# Designing a minibinder for a Knr4/Smi1-like protein

How can a small protein cover a surface that mixes exposed backbone, oily side chains and polar loops? Burying the oily parts is favorable, but each polar group stripped of water needs a new partner. That is the problem posed by this site on a Knr4/Smi1-like domain-containing protein from Bacillales.

Target sequence: MQSNQEVLTEARLQVFERIIGVQLPNHYRDFLLRYNGGYPKPYYFIISEGQGKGMVNIFYGIGGMYDNLDKKIDIFDDILNAGFLPIADDSGGNQICIGLTEKCFGNIYFGIHDEDTEDMDNMYFISENFKVFLENLYDDTEE

Starting binder: MSSLLEFVYPSKEGERRERDIRIADEHERERKEIYRRYKSGEISFAEMMRLFAEAHDRMLERLLQ

Backbone model:
């Protein structure tokens, strides 16, 4: 199967990092350089013991693809201003985010964004870093 | 816990381009309808998640054909 992923160069990634003003966490940079987004398989993750499972829809890439990071930081400028980068959505349109500030750098969060209030108070920690987040994606048949 | 991780993306070139774009567009419309049913109270959260997974699996199968 031929992938249609746009090849991401180190130079182009650094342009994006200059736009947002911070170098991205290493495991996430590796993902972007190797895959540059896409629909994952498997796709389930655990939100919390009490909240149950979530489901990744698509990871955003950098470039001309429809689901691209440049568009998402514009749409979700409130999330970026709060110190988080949206990196994927769940199937319902909530954002999965990676922390950019020193206190949360590289940590993965599930963000519920209330369109009516544009309030960003509900960021829920998921994983310590992007590598762990990907490693914990699972399939229901692995029970 | 994790199994073989794959990333699938619709083709942007060649004879499959229009087909794959259409598959992705149909998937987005389907997700929005499932979410609307949940927000309206027609289906539970658990049923919404089941329907999302079924839709996602169908999209992936179509993209990989």
């Amino acid at each position: 199967m031929q992938s249609n992923q746009e090849v991401l160069t180190e130079a182009r990634l650094q342009v994006f990092e200059r736009i947002i003003g911070v170098q991205l966490p290493n495991h996430y940079r590796d993902f972007l350089l190797r895959y540059n987004g896409g629909y994952p398989k498997p796709y389930y993750f655990i939100i919390s013991e009490g909240q149950g499972k979530g489901m990744v829809n698509i990871f955003y890439g950098i470039g001309g693809m429809y689901d691209n990071l440049d568009k998402k930081i514009d749409i979700f400028d409130d999330i970026l201003n709060a110190g988080f980068l949206p990196i994927a959505d769940d199937s319902g349109g909530n954002q999965i985010c990676i922390g950019l500030t020193e206190k949360c750098f590289g940590n993965i969060y599930f963000g519920i964004h209330d369109e009516d209030t544009e309030d960003m108070d509900n960021m829920y920690f998921i994983s310590e870093n992007f590598k762990v987040f990907l490693e914990n994606l699972y399939d229901d048949t692995e029970e | 816990m994790s199994s073989l991780l794959e990333f699938v993306y619709p083709s942007k070139e060649g004879e499959r381009r229009e087909r794959d774009i259409r598959i992705a567009d149909e998937h987005e419309r389907e997700r929005k309808e499932i979410y609307r049913r949940y927000k309206s109270g027609e289906i539970s959260f658990a049923e919404m998640m089941r329907l999302f997974a079924e839709a996602h699996d169908r999209m992936l199968e179509r993209l990989l054909q």

The binder presents a short strand and two helices. All structures and binding outcomes here come from computation, not from the lab. Each mutant is compared with the parent, the best design so far.

## R31T and M49Q

Binder Arg31, in the first helix, touches target Asn57 and Ser91. Binder Met49, in the second, rests against target Gly54. Is this mutant predicted to be beneficial, detrimental or neutral?

About neutral, so the parent stays. Thr31 keeps arginine's hydrogen bond to the Ser91 backbone, and Gln49 adds one to the target's Met55 backbone. These may offset the lost Asn57 contact.

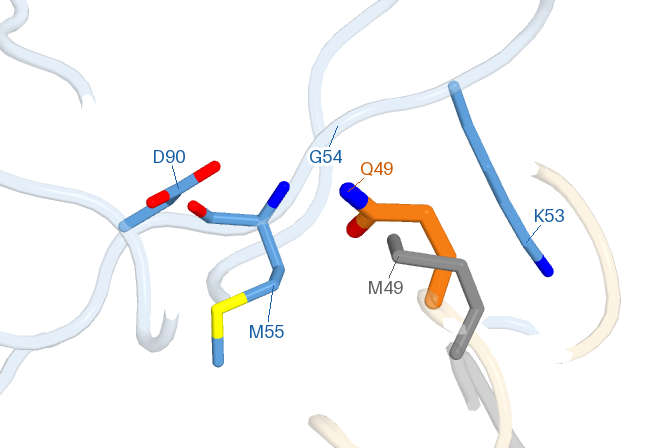
M49Q near target Lys53, Gly54 and Met55, with the old side chain gray, the new one orange and target residues blue. Throughout, dashed lines are the polar contacts of just the one model drawn; only those that persist from model to model count as bonds in the text.

## V8M and F52Y

Binder Val8 pairs its backbone with target Tyr39, while Phe52, in the second helix, lies against target Met55, Ser91 and Gly92. How would predicted binding shift?

It would likely weaken, and both changes are dropped. No reliable arrangement of the complex emerges. Tyrosine's hydroxyl may fit poorly there, but methionine could also be responsible.

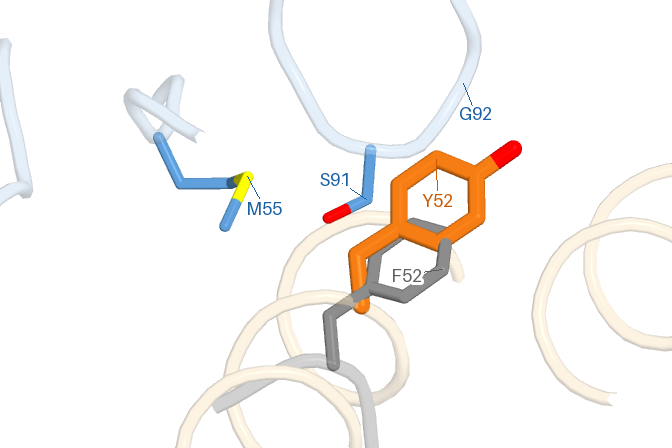
F52Y beside target Met55, Ser91 and Gly92.

## E6Y and Y9H

Binder Glu6 pairs its backbone with target Lys41. Tyr9, just past the strand, touches target Gln5, Gly38, Ile58 and Met65. Does predicted binding drop?

No, it climbs sharply, and this mutant becomes the parent. Tyr6 keeps the pairing and leans against Lys41, while His9 hydrogen-bonds to the backbone of target Tyr35 and Gly37. Binder His27 also bonds to target Asn57. The compact, polar histidine ring plausibly suits exposed backbone, though either change could contribute.

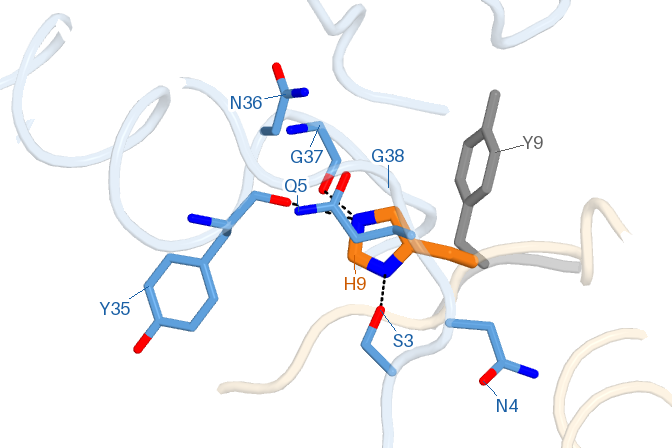
Y9H among target Gln5, Tyr35, Gly37 and Gly38.

## D57V and M59Y

In the binder's second helix, Asp57 forms a salt bridge with target Lys41 and a hydrogen bond with target Tyr43. Met59 touches target Tyr39. Should the predicted effect be called helpful, harmful or neutral?

Very harmful, so the parent stays. The complex cannot be modelled with confidence. Valine can make neither of aspartate's polar bonds, a plausible cause, although the bulkier Tyr59 may also interfere.

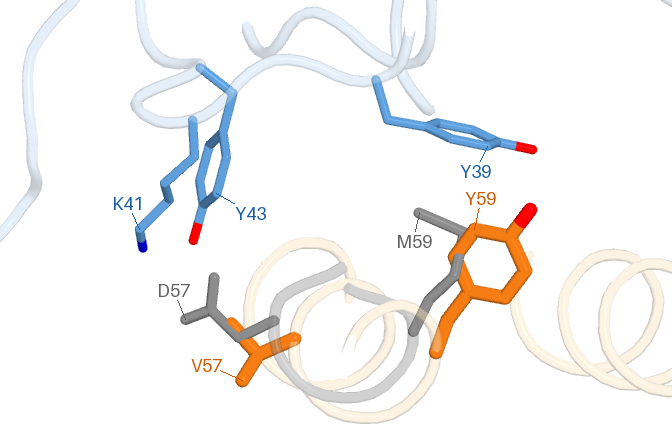
D57V and M59Y laid onto the parent's arrangement, with target Tyr39, Lys41 and Tyr43.

## F7L and H9F

Phe7, on the binder strand, nestles among target Phe31, Tyr35, Pro40, Phe59 and Leu134. His9 bonds to the target's backbone. What happens to predicted binding?

It would likely weaken greatly, and the mutant is discarded. Leu7 no longer reaches Phe59 or Leu134, and Phe9 lacks histidine's hydrogen bonds. An underfilled pocket and unpartnered backbone may both cost something.

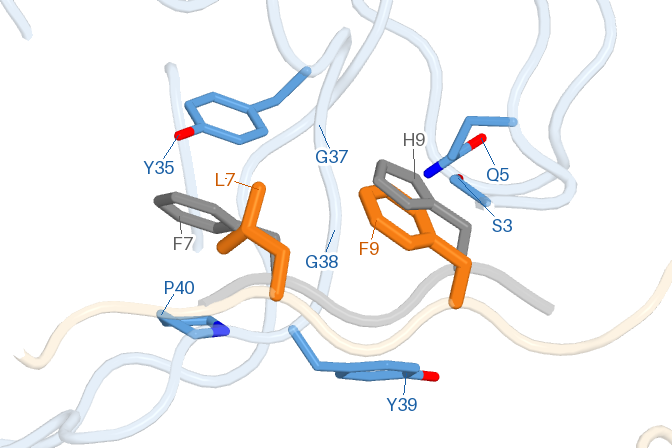
F7L and H9F with target Gln5, Tyr35, Gly37, Gly38 and Pro40.

## L5V and F7R

On the binder strand, Leu5 covers target Pro42 and Leu134, and Phe7 fills the neighboring hydrophobic pocket. Is binding expected to fall?

Yes, steeply, so the parent remains. The binder shifts, both new residues touch only target Tyr35, and backbone pairing with target Tyr39 and Lys41 disappears. A charge is probably unwelcome in the oily pocket, and valine offers less reach than leucine.

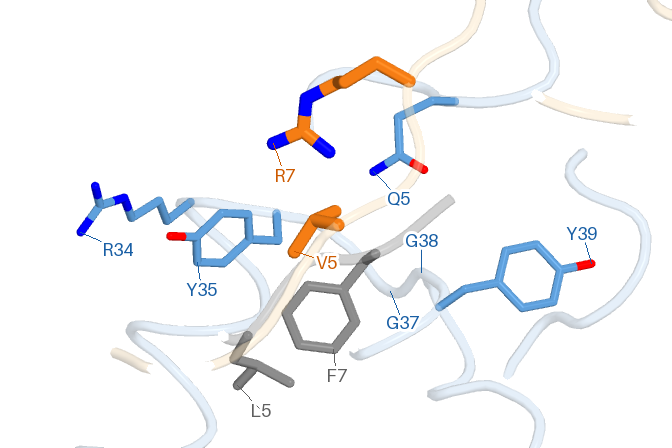
F7R and L5V near target Arg34, Tyr35 and Tyr39, with the old binder laid onto the new arrangement.

## Y6E and A24L

Binder Tyr6 pairs with and leans against target Lys41. Ala24, in the first helix, only grazes target Tyr39. Is the prediction a gain, a loss or neither?

Neither, and the parent stays. Glu6 retains the backbone pairing, while Leu24 reaches target Tyr39 and Tyr66. This hints that His9 mattered more than Tyr6 earlier, unless Leu24 is masking a loss.

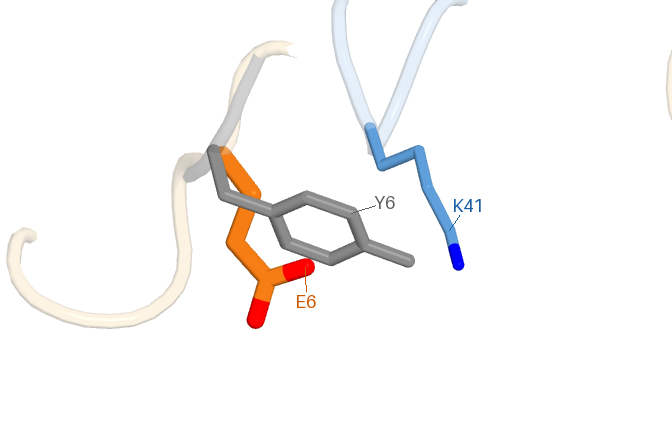
Y6E beside target Lys41.

## A24V and R31K

Binder Ala24 sits at the edge of target Tyr39, and Arg31 touches target Asn57 and bonds to the Ser91 backbone. Which way would predicted binding move?

It would probably not move, so neither change is kept. Val24 still only grazes Tyr39. Lys31 gives up Ser91 but hydrogen-bonds to Asn57, perhaps replacing the bond that binder His27 loses there.

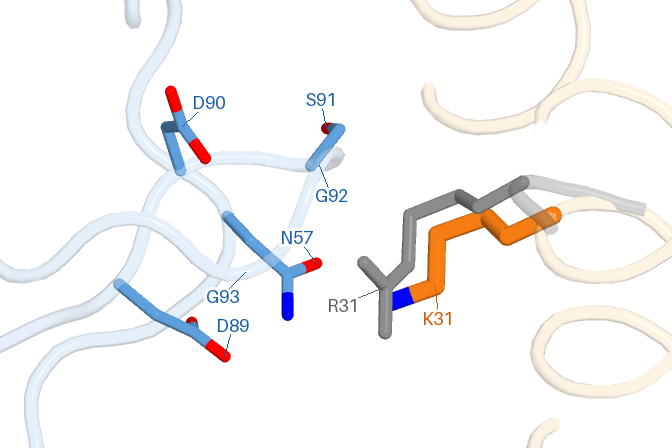
R31K near target Asn57, Asp89 and Ser91.

## L5E and R31V

Binder Leu5 covers target Pro42 and Leu134, while Arg31 meets target Asn57 and Ser91. Does modelled binding decline?

Yes, heavily, and the mutant is set aside. The binder moves, Glu5 pairs with the target's Lys41 backbone, and Phe7 loses Leu134. Val31 touches Ser91 without a hydrogen bond. Glutamate probably suits the oily patch poorly, but valine may share the blame.

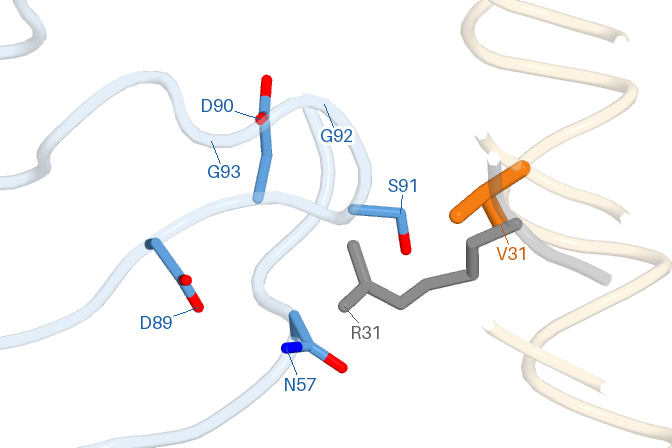
R31V near target Asn57, Asp89 and Ser91.

## F52I and L63A

In the binder's second helix, Phe52 lies against target Met55, Ser91 and Gly92, and Leu63 touches target Tyr39. Is the expected effect favorable, unfavorable or neutral?

Strongly unfavorable, so the parent stays. No dependable complex is predicted. Both changes remove hydrophobic surface, and branched isoleucine may not reproduce the fit of a flat ring against the glycine-containing loop.

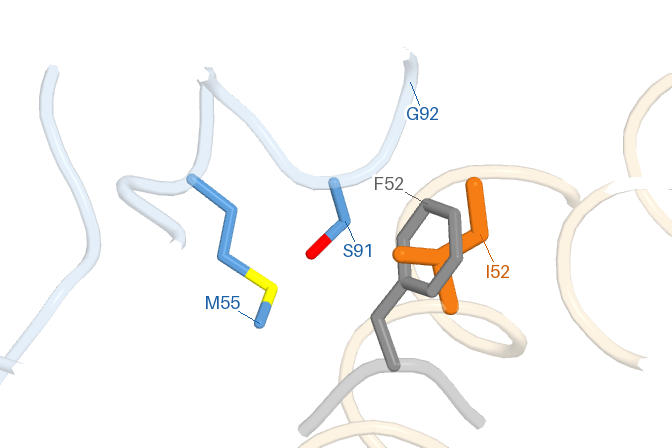
F52I beside target Met55, Ser91 and Gly92.

## M1S and E28D

Binder Met1 brushes target Glu142 and Glu143. Glu28, in the first helix, has no lasting target contact. How would predicted binding respond?

It would probably strengthen, and this mutant becomes the parent. Neither Ser1 nor Asp28 touches the target steadily, so the contacts do not explain the gain.

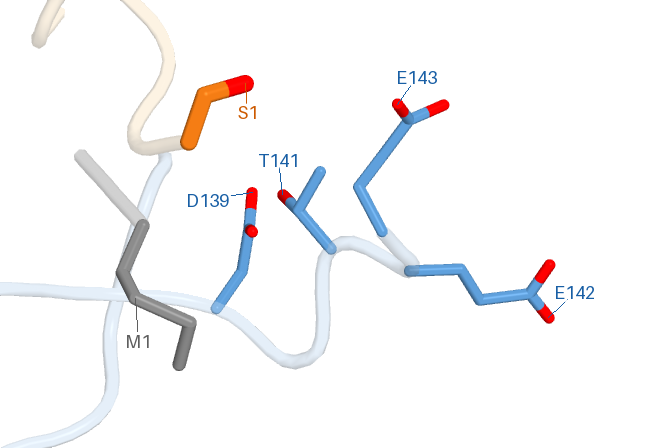
M1S near target Asp139, Thr141, Glu142 and Glu143.

## Y6F and H9F

Binder Tyr6 lies along target Lys41, and His9 bonds to the backbone of target Tyr35 and Gly37. Does predicted binding drop?

Yes, it drops, and the parent is retained. Phe6 keeps tyrosine's contacts. Phe9 touches target Asn4, Gln5, Gly37, Gly38 and Met65 but makes no hydrogen bonds, which is the likelier cause of the loss.

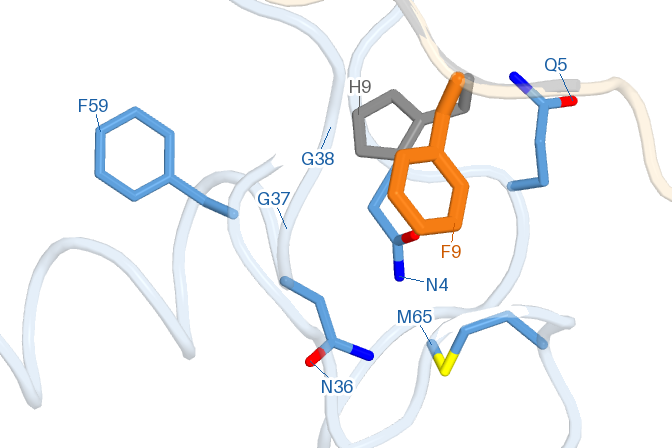
H9F among target Asn4, Gln5, Gly37, Gly38 and Met65.

## D20N and R31K

In the binder's first helix, Asp20 has no steady target contact, while Arg31 meets target Asn57 and Ser91. Is this mutant predicted to be beneficial, detrimental or neutral?

Strongly detrimental, so it is dropped. Asn20 makes no steady contact either. Lys31 merely touches Ser91, and binder His27 loses its bond to Asn57. Because R31K was tolerated earlier, Asn20 or the combination may be responsible, but the contacts cannot settle it.

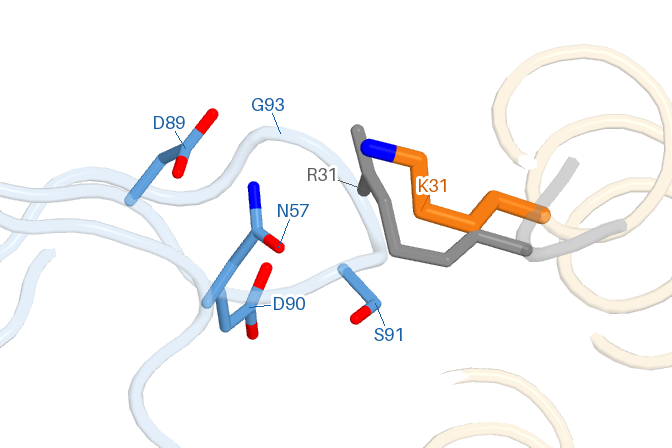
R31K near target Asn57, Asp89 and Ser91.

## F7H and R16H

Binder Phe7 occupies the hydrophobic pocket, whereas Arg16, in the first helix, has no steady target contact. How would predicted binding shift?

It would likely weaken greatly, leaving the parent in place. His7 only brushes target Gly37 and Gly38, and His16 has no lasting partner. The vacated pocket suggests that a small polar ring cannot stand in for phenylalanine.

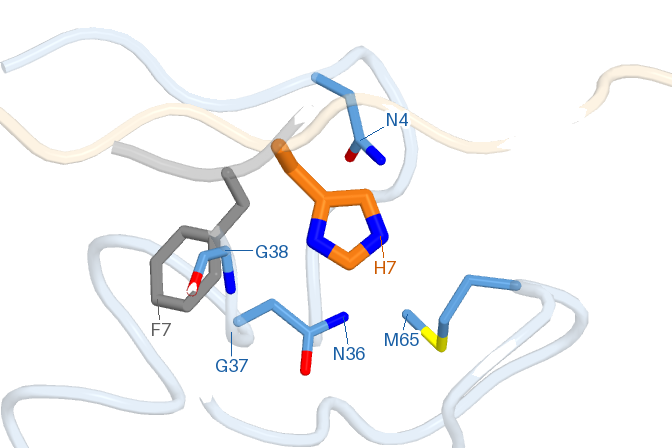
F7H near target Asn36, Gly37 and Gly38, with the old binder laid onto the new arrangement.

## S3I and V8F

Ser3, just before the binder strand, hydrogen-bonds to target Asp139. Val8 pairs its backbone with target Tyr39. Is binding expected to fall?

Yes, markedly, and neither change is kept. Ile3 trades the hydrogen bond for contact with target Pro42, and Phe8 stays paired while touching Tyr39. Binder Leu5 loses Pro42, and His27 and Arg31 lose target Asn57. The added bulk may unsettle the wider interface.

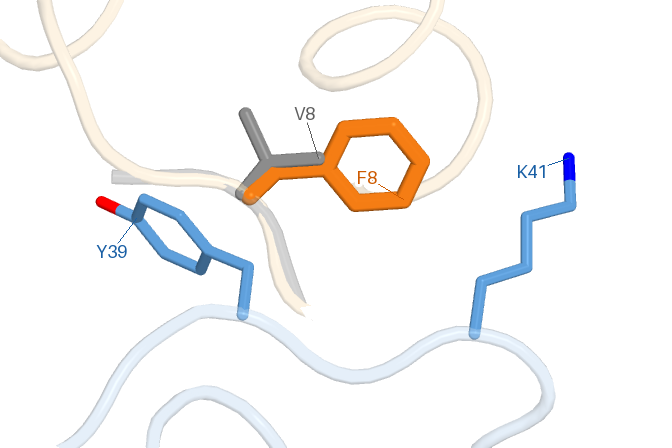
V8F beside target Tyr39 and Lys41.

## P10V and K12M

In the loop after the binder strand, Pro10 touches target Tyr39, and Lys12 forms a salt bridge with target Glu6. Is the prediction a gain, a loss or neither?

A gain, so both changes are kept. Val10 only skims target Asn4, Gln5 and Tyr39, while Met12 settles against target Met65. That hydrophobic contact may be worth more than the salt bridge, though removing proline could also help the loop adjust.

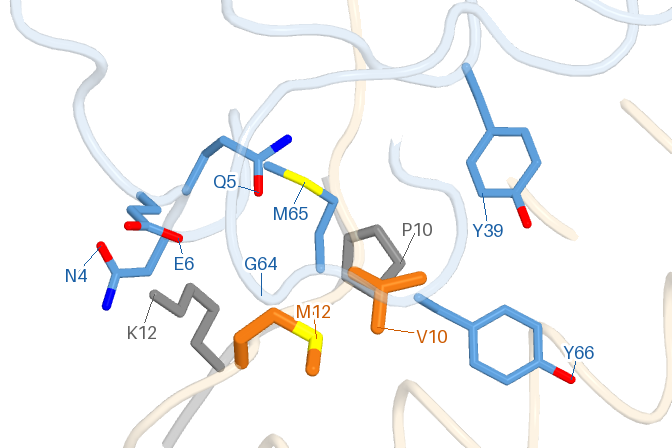
K12M and P10V near target Gln5, Glu6, Tyr39 and Met65.

## What this target wants

The best design carries M1S, E6Y, Y9H, P10V, K12M and E28D. It is predicted to bind far better than the start, with a confidently modelled interface.

Its sequence: SSSLLYFVHVSMEGERRERDIRIADEHDRERKEIYRRYKSGEISFAEMMRLFAEAHDRMLERLLQ

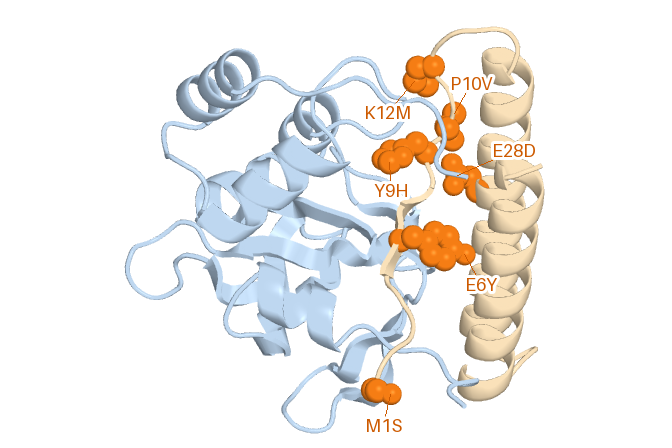
The whole final complex, with the target pale blue, the binder pale orange and side chains that differ from the start as orange spheres.

The predictions favor a binder strand paired with target Tyr39 and Lys41, with Leu5 covering the oily patch and Phe7 filling the pocket. They favor a compact hydrogen-bonding residue at binder position 9 and possibly a hydrophobic one at 12. Position 6 appears more tolerant.

On the binder helices, they favor Phe52 against target Met55, Ser91 and Gly92, Asp57 beside target Lys41 and Tyr43, and hydrophobic residues at 59, 60 and 63 around target Tyr39. His56 is central but untested. Position 31 seems to need a side chain that can hydrogen-bond near target Asn57 or Ser91.

Since every change came with a partner, these preferences are inferences. The predictions argue against smaller or charged residues at binder positions 5 and 7, extra bulk at 8, phenylalanine at 9, and giving up Phe52 or Asp57.